# Mutating a minibinder against a bacterial plasmid stabilization protein

The target, a bacterial plasmid stabilization protein: MNFILSDEARDDLIDIQDYIALDSPRQAERVIDDIFTVFDKLAANPMIGHVREDLTSRPVRFFSVHSYLIIYNATSRPLSIVRILSGYRDIAVLLE

The starting design, a 76-residue minibinder: EEEEEEEDGIRVIFRPIRSSRGTRILVEAEYRDENGNVRRLEFIAKSRRDATIEKLLLLHEVRKLLEEEERRRRRQ

Computed backbone of the complex, before any changes:
């Protein structure tokens, strides 16, 4: 495996899966698999995400998939996925 | 009690196990590689609900491994 998930990121994924599955379990599985594919892309090219010093001083980068924002540590090996959050709301608070 | 699922020729087994923090779920993917050898990958989930994410992660990893094997065979 070329990435690892924090405990918080696993909880984020469960919440995403549960939310989408209310409407469509197949859609939920597809969205989660799309997110995993982006994790692979980030592991191969960690610098393609964006730094947002206005949101956090933590050494993390941001990359979007669907309506979600992947937050990851670009310098860890294997790549460390920190959070997967909906939009930009409350991100500075959640990363504090 | 164990549960079994199969997707794309990959068997996924969910087995309750005891740990120091209570019951966990062992999630195991079993598949045959292109040489016919049985291979296994495992994750441990906190609960049966969480095991759905571990299953999806295991399936994702198995598909990548099989695709890599196929690419290597085509290059030879």
């Amino acid at each position: 495996m070329n990435f690892i998930l924090s405990d918080e990121a696993r909880d984020d994924l469960i919440d995403i899966q549960d939310y989408i599955a209310l409407d469509s379990p197949r859609q939920a599985e597809r969205v989660i698999d799309d997110i995993f594919t982006v994790f692979d892309k980030l592991a191969a090219n960690p610098m393609i995400g964006h730094v947002r010093e206005d949101l956090t001083s933590r050494p993390v980068r941001f990359f979007s998939v669907h309506s979600y924002l992947i937050i990851y540590n670009a310098t860890s090996r294997p790549l460390s996925i920190v959070r997967i959050l909906s939009g930009y709301r409350d991100i500075a608070v959640l990363l504090e | 009690e164990e549960e079994e699922e199969e997707e794309d020729g990959i068997r996924v087994i969910f087995r309750p196990i005891r740990s120091s923090r209570g019951t966990r779920i062992l999630v195991e993917a079993e598949y045959r590689d292109e040489n016919g050898n049985v291979r296994r990958l495992e994750f441990i989930a906190k609960s049966r609900r969480d095991a759905t994410i571990e299953k999806l992660l295991l399936l994702h990893e198995v598909r990548k491994l099989l695709e890599e094997e196929e690419r290597r065979r085509r290059r030879q």

The binder lays a helix against a mostly helical site. There the target offers nonpolar Leu13, Ile14, Ile32 and Phe36, with Met1 and Phe3 at its N-terminus, among charged residues including Arg10, Asp15, Asp18, Glu29, Asp33 and Asp40. Every structure here is computed, and the binding outcomes are judged from those models rather than measured.

## Trial 1: leucine 56 to isoleucine

The binder's Leu56 packs against the target's Glu29, Ile32 and Phe36. Owing to the change to isoleucine, the complex is predicted to weaken greatly. The binder can no longer be placed with confidence. Isoleucine branches nearer the backbone, which may suit both the helix and this surface poorly.

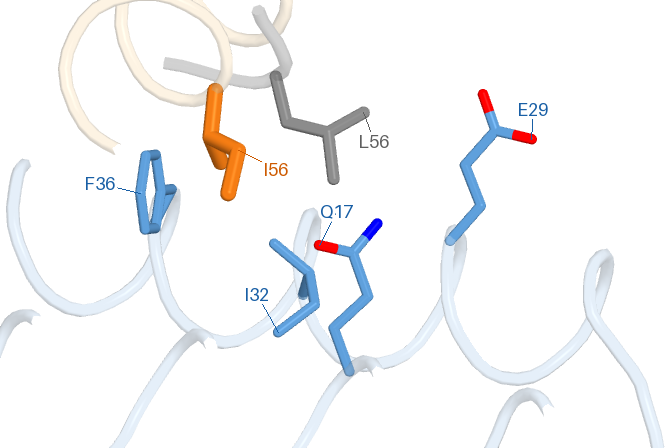
Leucine 56 to isoleucine, with the old side chain gray, the new one orange, and target Glu29, Ile32 and Phe36 blue. The close-ups each come from a single predicted structure, whose polar contacts are dashed; the text follows the consensus of the predictions, so the two can differ.

## Trial 2: isoleucine 53 to tryptophan

The binder's Ile53 rests on the target's Leu13 and Ile14. Predicted binding with tryptophan here is severely impaired. No reliable arrangement emerges, perhaps because the double ring is too bulky.

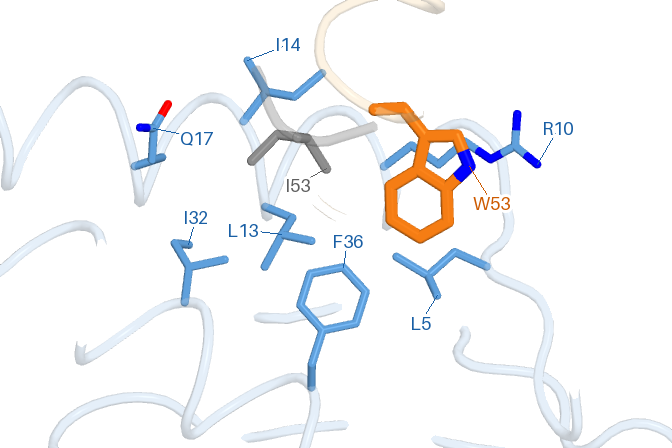
Isoleucine 53 to tryptophan, near target Leu13, Ile14 and Phe36.

## Trial 3: histidine 60 to glutamine

The binder's His60 hydrogen-bonds to the target's Asp33 and Asp40 and lies against Phe36 and Thr37. With glutamine, the binder is expected to hold the target far less firmly. Its placement becomes uncertain. Glutamine can donate hydrogen bonds, but probably cannot reproduce the ring's geometry.

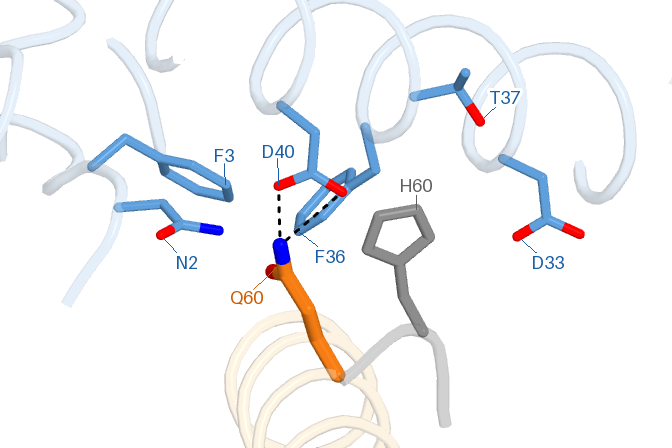
Histidine 60 to glutamine, near target Asp33, Phe36, Thr37 and Asp40.

## Trial 4: histidine 60 to arginine

Arginine now replaces the same histidine between the target's two aspartates. The modelled complex weakens sharply, again without a trustworthy structure. Positive charge is apparently not enough: a compact ring that reaches both acids seems to matter.

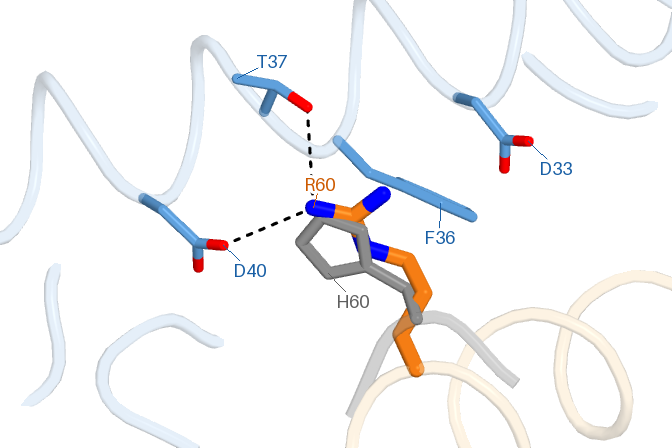
Histidine 60 to arginine, near target Asp33 and Asp40.

## Trial 5: glutamate 61 to aspartate

The binder's Glu61 touches the target's Met1 and sits near the like-charged Asp40. Under the aspartate mutation, predicted binding is impaired. The shorter side chain only grazes Met1, and the binder's Phe43 loses that residue too, suggesting that reach matters here.

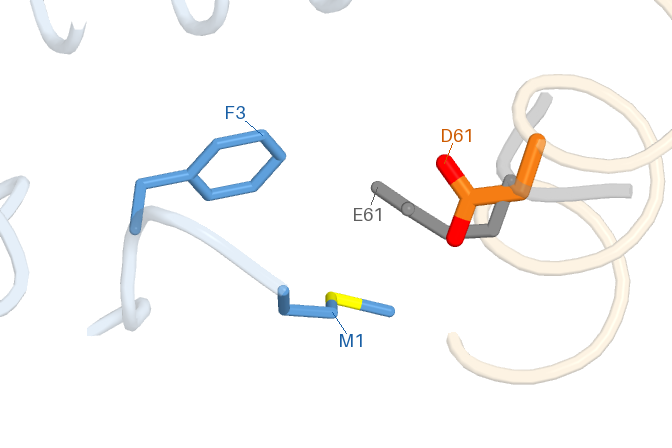
Glutamate 61 to aspartate, near target Met1 and Phe3.

## Trial 6: glutamate 54 to tyrosine

The binder's Glu54 forms a salt bridge with the target's Arg10. With tyrosine, the binder is predicted to hold the target more firmly. Tyr54 packs against Arg10 and hydrogen-bonds to it, while the binder's Asp50 takes over the salt bridge and its Lys46 moves near the arginine. Aromatic rings pair well with arginine, which plausibly explains the gain. Tyr54 is carried forward.

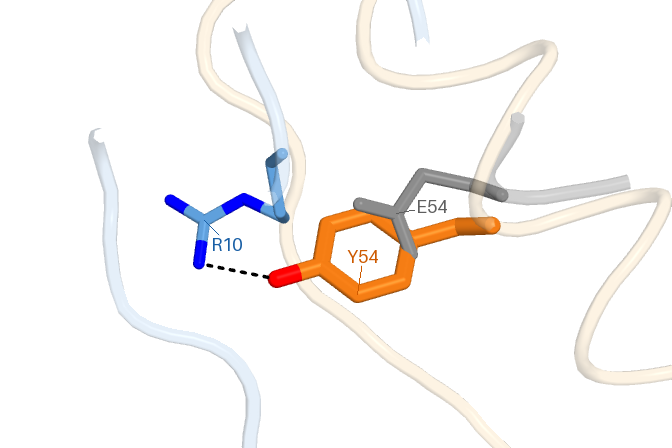
Glutamate 54 to tyrosine, beside target Arg10.

## Trial 7: leucine 57 to isoleucine

The binder's Leu57 contacts the target's Met1, Phe3 and Phe36. Owing to the isoleucine, the computed complex is much weaker than the best design so far. Ile57 misses Phe3. The binder's Leu56 trades Glu29 and Ile32 for Phe36, and His60 leaves Thr37, so the altered branching seems to unsettle the whole helix.

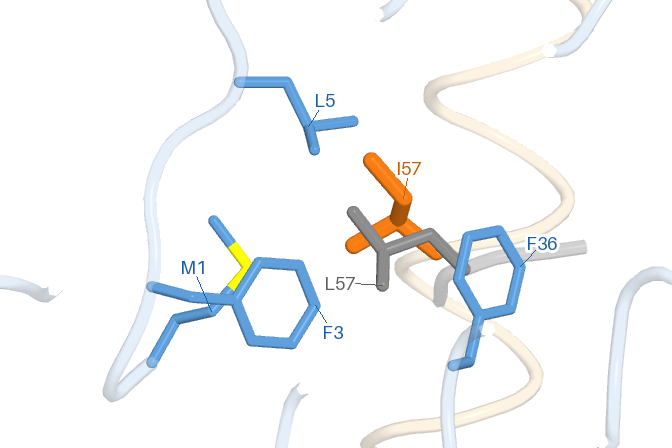
Leucine 57 to isoleucine, near target Met1, Phe3 and Phe36.

## Trial 8: isoleucine 53 to valine

Valine trims one carbon from the binder side chain covering the target's Leu13 and Ile14. Binding under this mutation is predicted to suffer. Both contacts persist and the binder's Leu56 gains Phe36, so the contacts offer no clear explanation. Valine may simply fill the space less well.

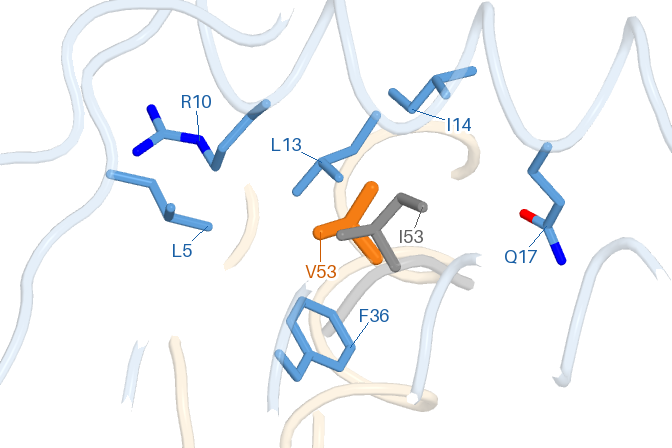
Isoleucine 53 to valine, near target Leu13, Ile14 and Phe36.

## Trial 9: lysine 46 to tyrosine

Lys46, in a binder loop, forms a salt bridge with the target's Asp7 but lies near the positive Arg10. With tyrosine, the modelled binder holds about as firmly as before. Tyr46 packs against Arg10, while the salt bridge and Tyr54's hydrogen bond disappear. Gains and losses may cancel, and Lys46 stays.

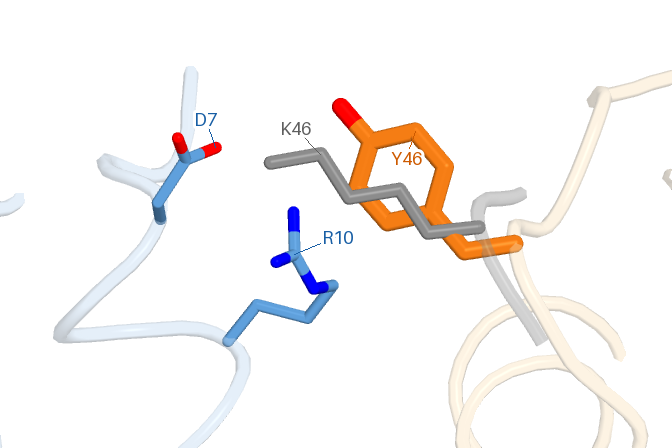
Lysine 46 to tyrosine, near target Asp7 and Arg10.

## Trial 10: aspartate 50 to glutamate

The binder's Asp50 pairs with the target's Arg10. Owing to the change to glutamate, the complex is predicted to strengthen greatly. Glu50 keeps the salt bridge and also packs against Ile14, although the binder's Lys46 lets go of Asp7. The extra methylene likely lets one residue serve a charged and a nonpolar neighbor together. Glu50 joins Tyr54 in the best design so far.

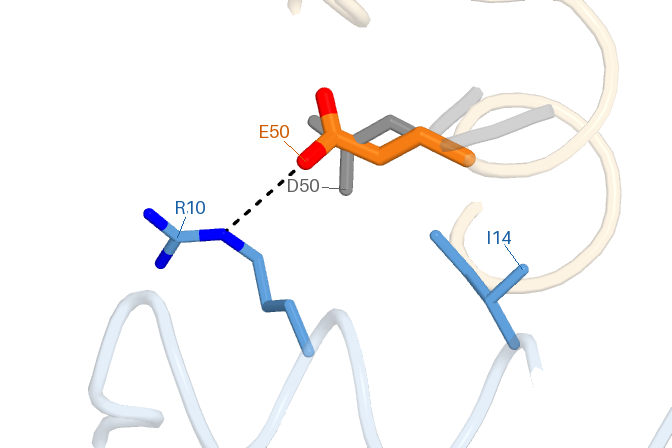
Aspartate 50 to glutamate, near target Arg10 and Ile14.

## Trial 11: glutamate 50 to lysine

Lysine reverses the charge of the binder residue spanning the target's Arg10 and Ile14. Predicted binding is badly impaired. Lys50 still touches Ile14, but the salt bridge is gone, and a positive group beside Arg10 is probably repelled.

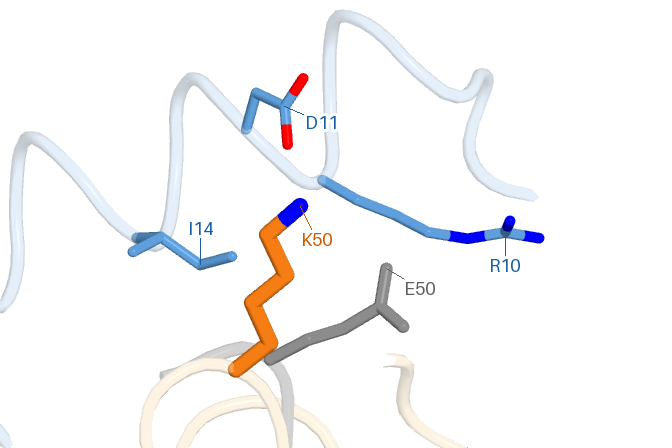
Glutamate 50 to lysine, near target Arg10, Asp11 and Ile14.

## Trial 12: isoleucine 53 to tryptophan

This mutation returns in the design carrying Glu50 and Tyr54, where Ile53 touches the target's Leu13, Ile14 and Gln17. With tryptophan, the binder is expected to hold far less firmly. This time the ring is placed, against the target's Leu5, Arg10, Leu13 and Phe36. Other contacts shift: the binder's Arg49 swaps Asp18 for Asp11, Glu50 loses Ile14, and Phe43 loses Met1. The bulk seems to push the binder out of position.

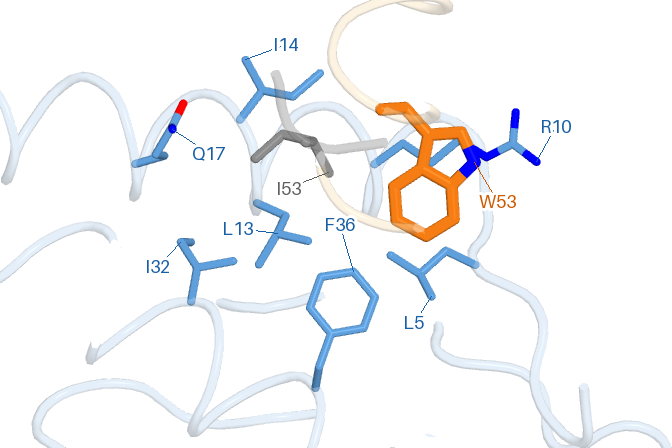
Isoleucine 53 to tryptophan, near target Leu5, Arg10, Leu13 and Phe36.

## Trial 13: glutamate 61 to proline

Proline replaces the binder's Glu61, which lies against the target's Met1. The computed complex weakens drastically, and no dependable binding mode is found. Proline lacks the backbone NH that a helix needs, so it probably distorts the segment carrying Leu57 and His60.

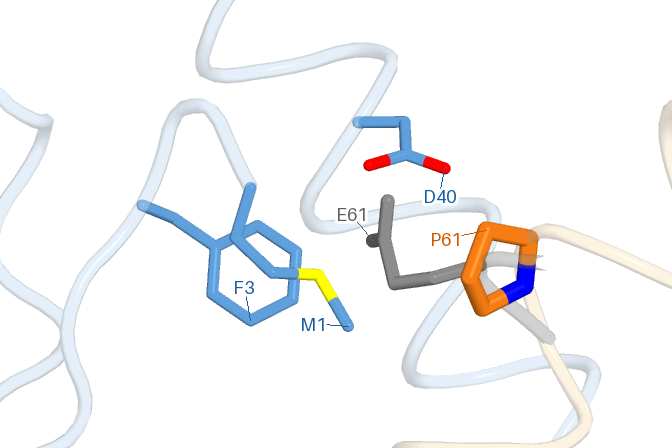
Glutamate 61 to proline, near target Met1, Phe3 and Asp40.

## Trial 14: glutamate 61 to leucine

Leucine removes Glu61's negative charge from the vicinity of the target's Asp40. Predicted binding is roughly preserved. Leu61 still packs against Met1, which suggests that this contact and an intact helix matter more than charge. Glu61 stays.

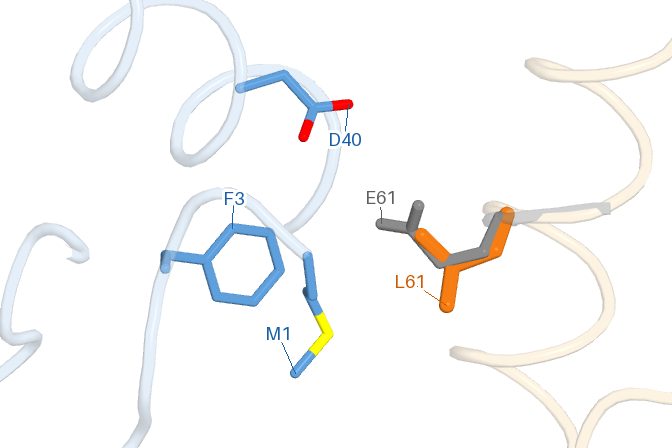
Glutamate 61 to leucine, near target Met1 and Asp40.

## Trial 15: glutamate 50 to glycine

Glycine removes the binder side chain that meets the target's Arg10 and Ile14. The binder is then predicted to hold less firmly. Gly50 scarcely reaches either, though the binder's Lys46 regains Asp7. The loss is milder than with lysine, consistent with a missing attraction costing less than a repulsion.

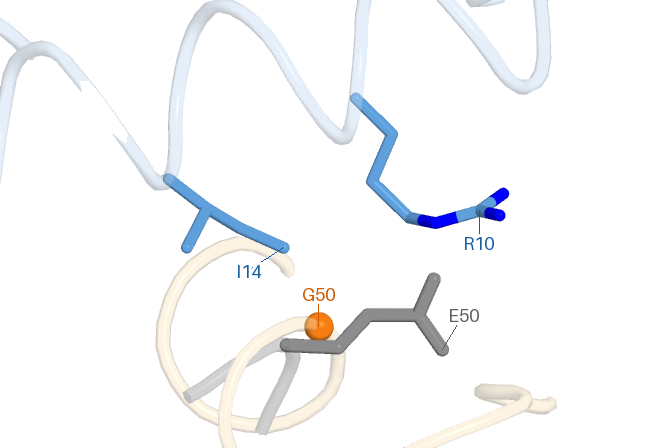
Glutamate 50 to glycine, near target Arg10 and Ile14.

## Trial 16: tyrosine 54 to phenylalanine

In the best design so far, Tyr54 packs against the target's Arg10 without its earlier hydrogen bond. After the change to phenylalanine, the modelled complex stays about as strong. Phe54 keeps the packing, so the ring seems more important than the hydroxyl. Glu50 loses its salt bridge, and the contacts do not explain why that costs so little. Tyr54 stays.

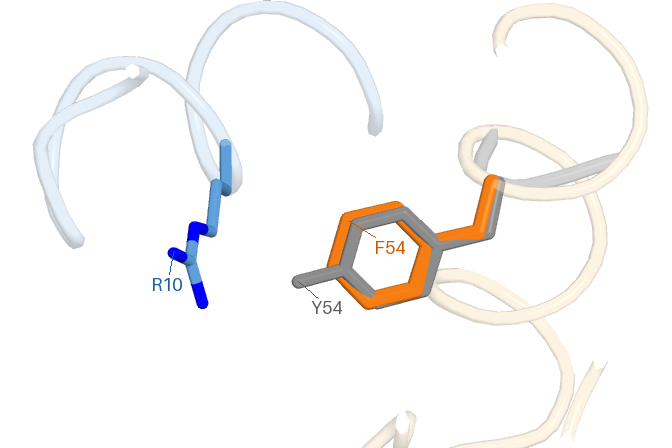
Tyrosine 54 to phenylalanine, beside target Arg10.

## Trial 17: lysine 64 to glutamine

The binder's Lys64 lies against the target's Asp40 and forms a salt bridge with it. Under the glutamine mutation, predicted binding is impaired. Gln64 hardly meets Asp40, probably because it is both shorter and uncharged.

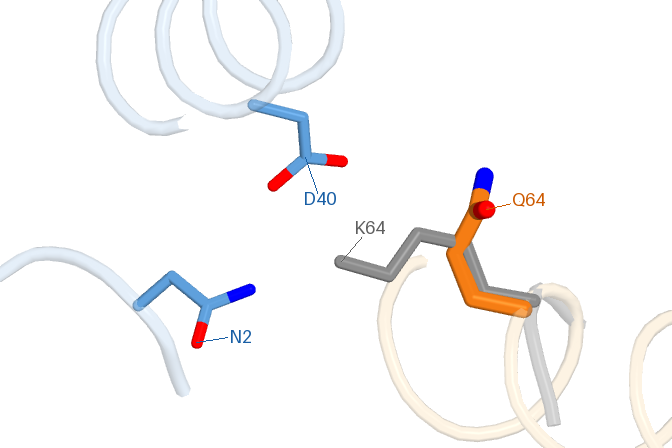
Lysine 64 to glutamine, near target Asn2 and Asp40.

## The resulting design

The best design overall carries two mutations, glutamate 54 to tyrosine and aspartate 50 to glutamate. It is predicted to bind far better than the starting design, and its interface is modelled with confidence.

Its sequence: EEEEEEEDGIRVIFRPIRSSRGTRILVEAEYRDENGNVRRLEFIAKSRREATIYKLLLLHEVRKLLEEEERRRRRQ

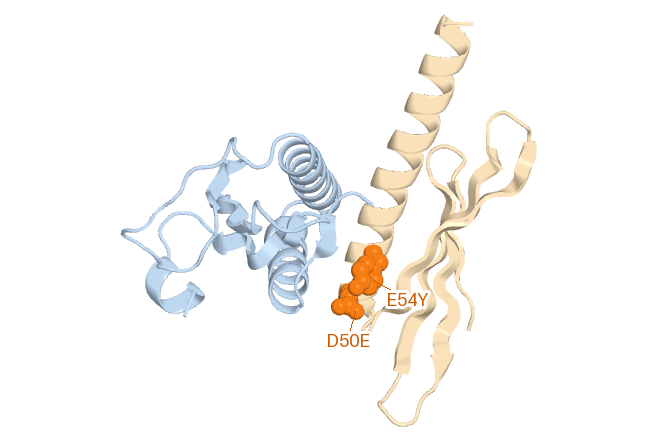
The final complex, with the target pale blue, the binder pale orange, and the side chains that differ from the start as orange spheres.

## What this target wants

The predictions favor a binder helix with a closely fitted nonpolar center: Ile53 on the target's Leu13 and Ile14, Leu56 on Glu29 and Ile32, and Leu57 on Met1, Phe3 and Phe36. Beside the target's Arg10, they favor an aromatic ring at binder position 54 and, at 50, a glutamate long enough to reach Ile14 too. Toward the helix's other end, they favor His60 between the target's Asp33 and Asp40, with Lys64 also pairing with Asp40. Position 61 accepts glutamate or leucine against Met1, and loop position 46 accepts lysine or tyrosine.

The models argue against tryptophan or valine at 53, isoleucine at 56 or 57, and glutamine or arginine at 60. They also disfavor lysine or glycine at 50, aspartate or proline at 61, and glutamine at 64.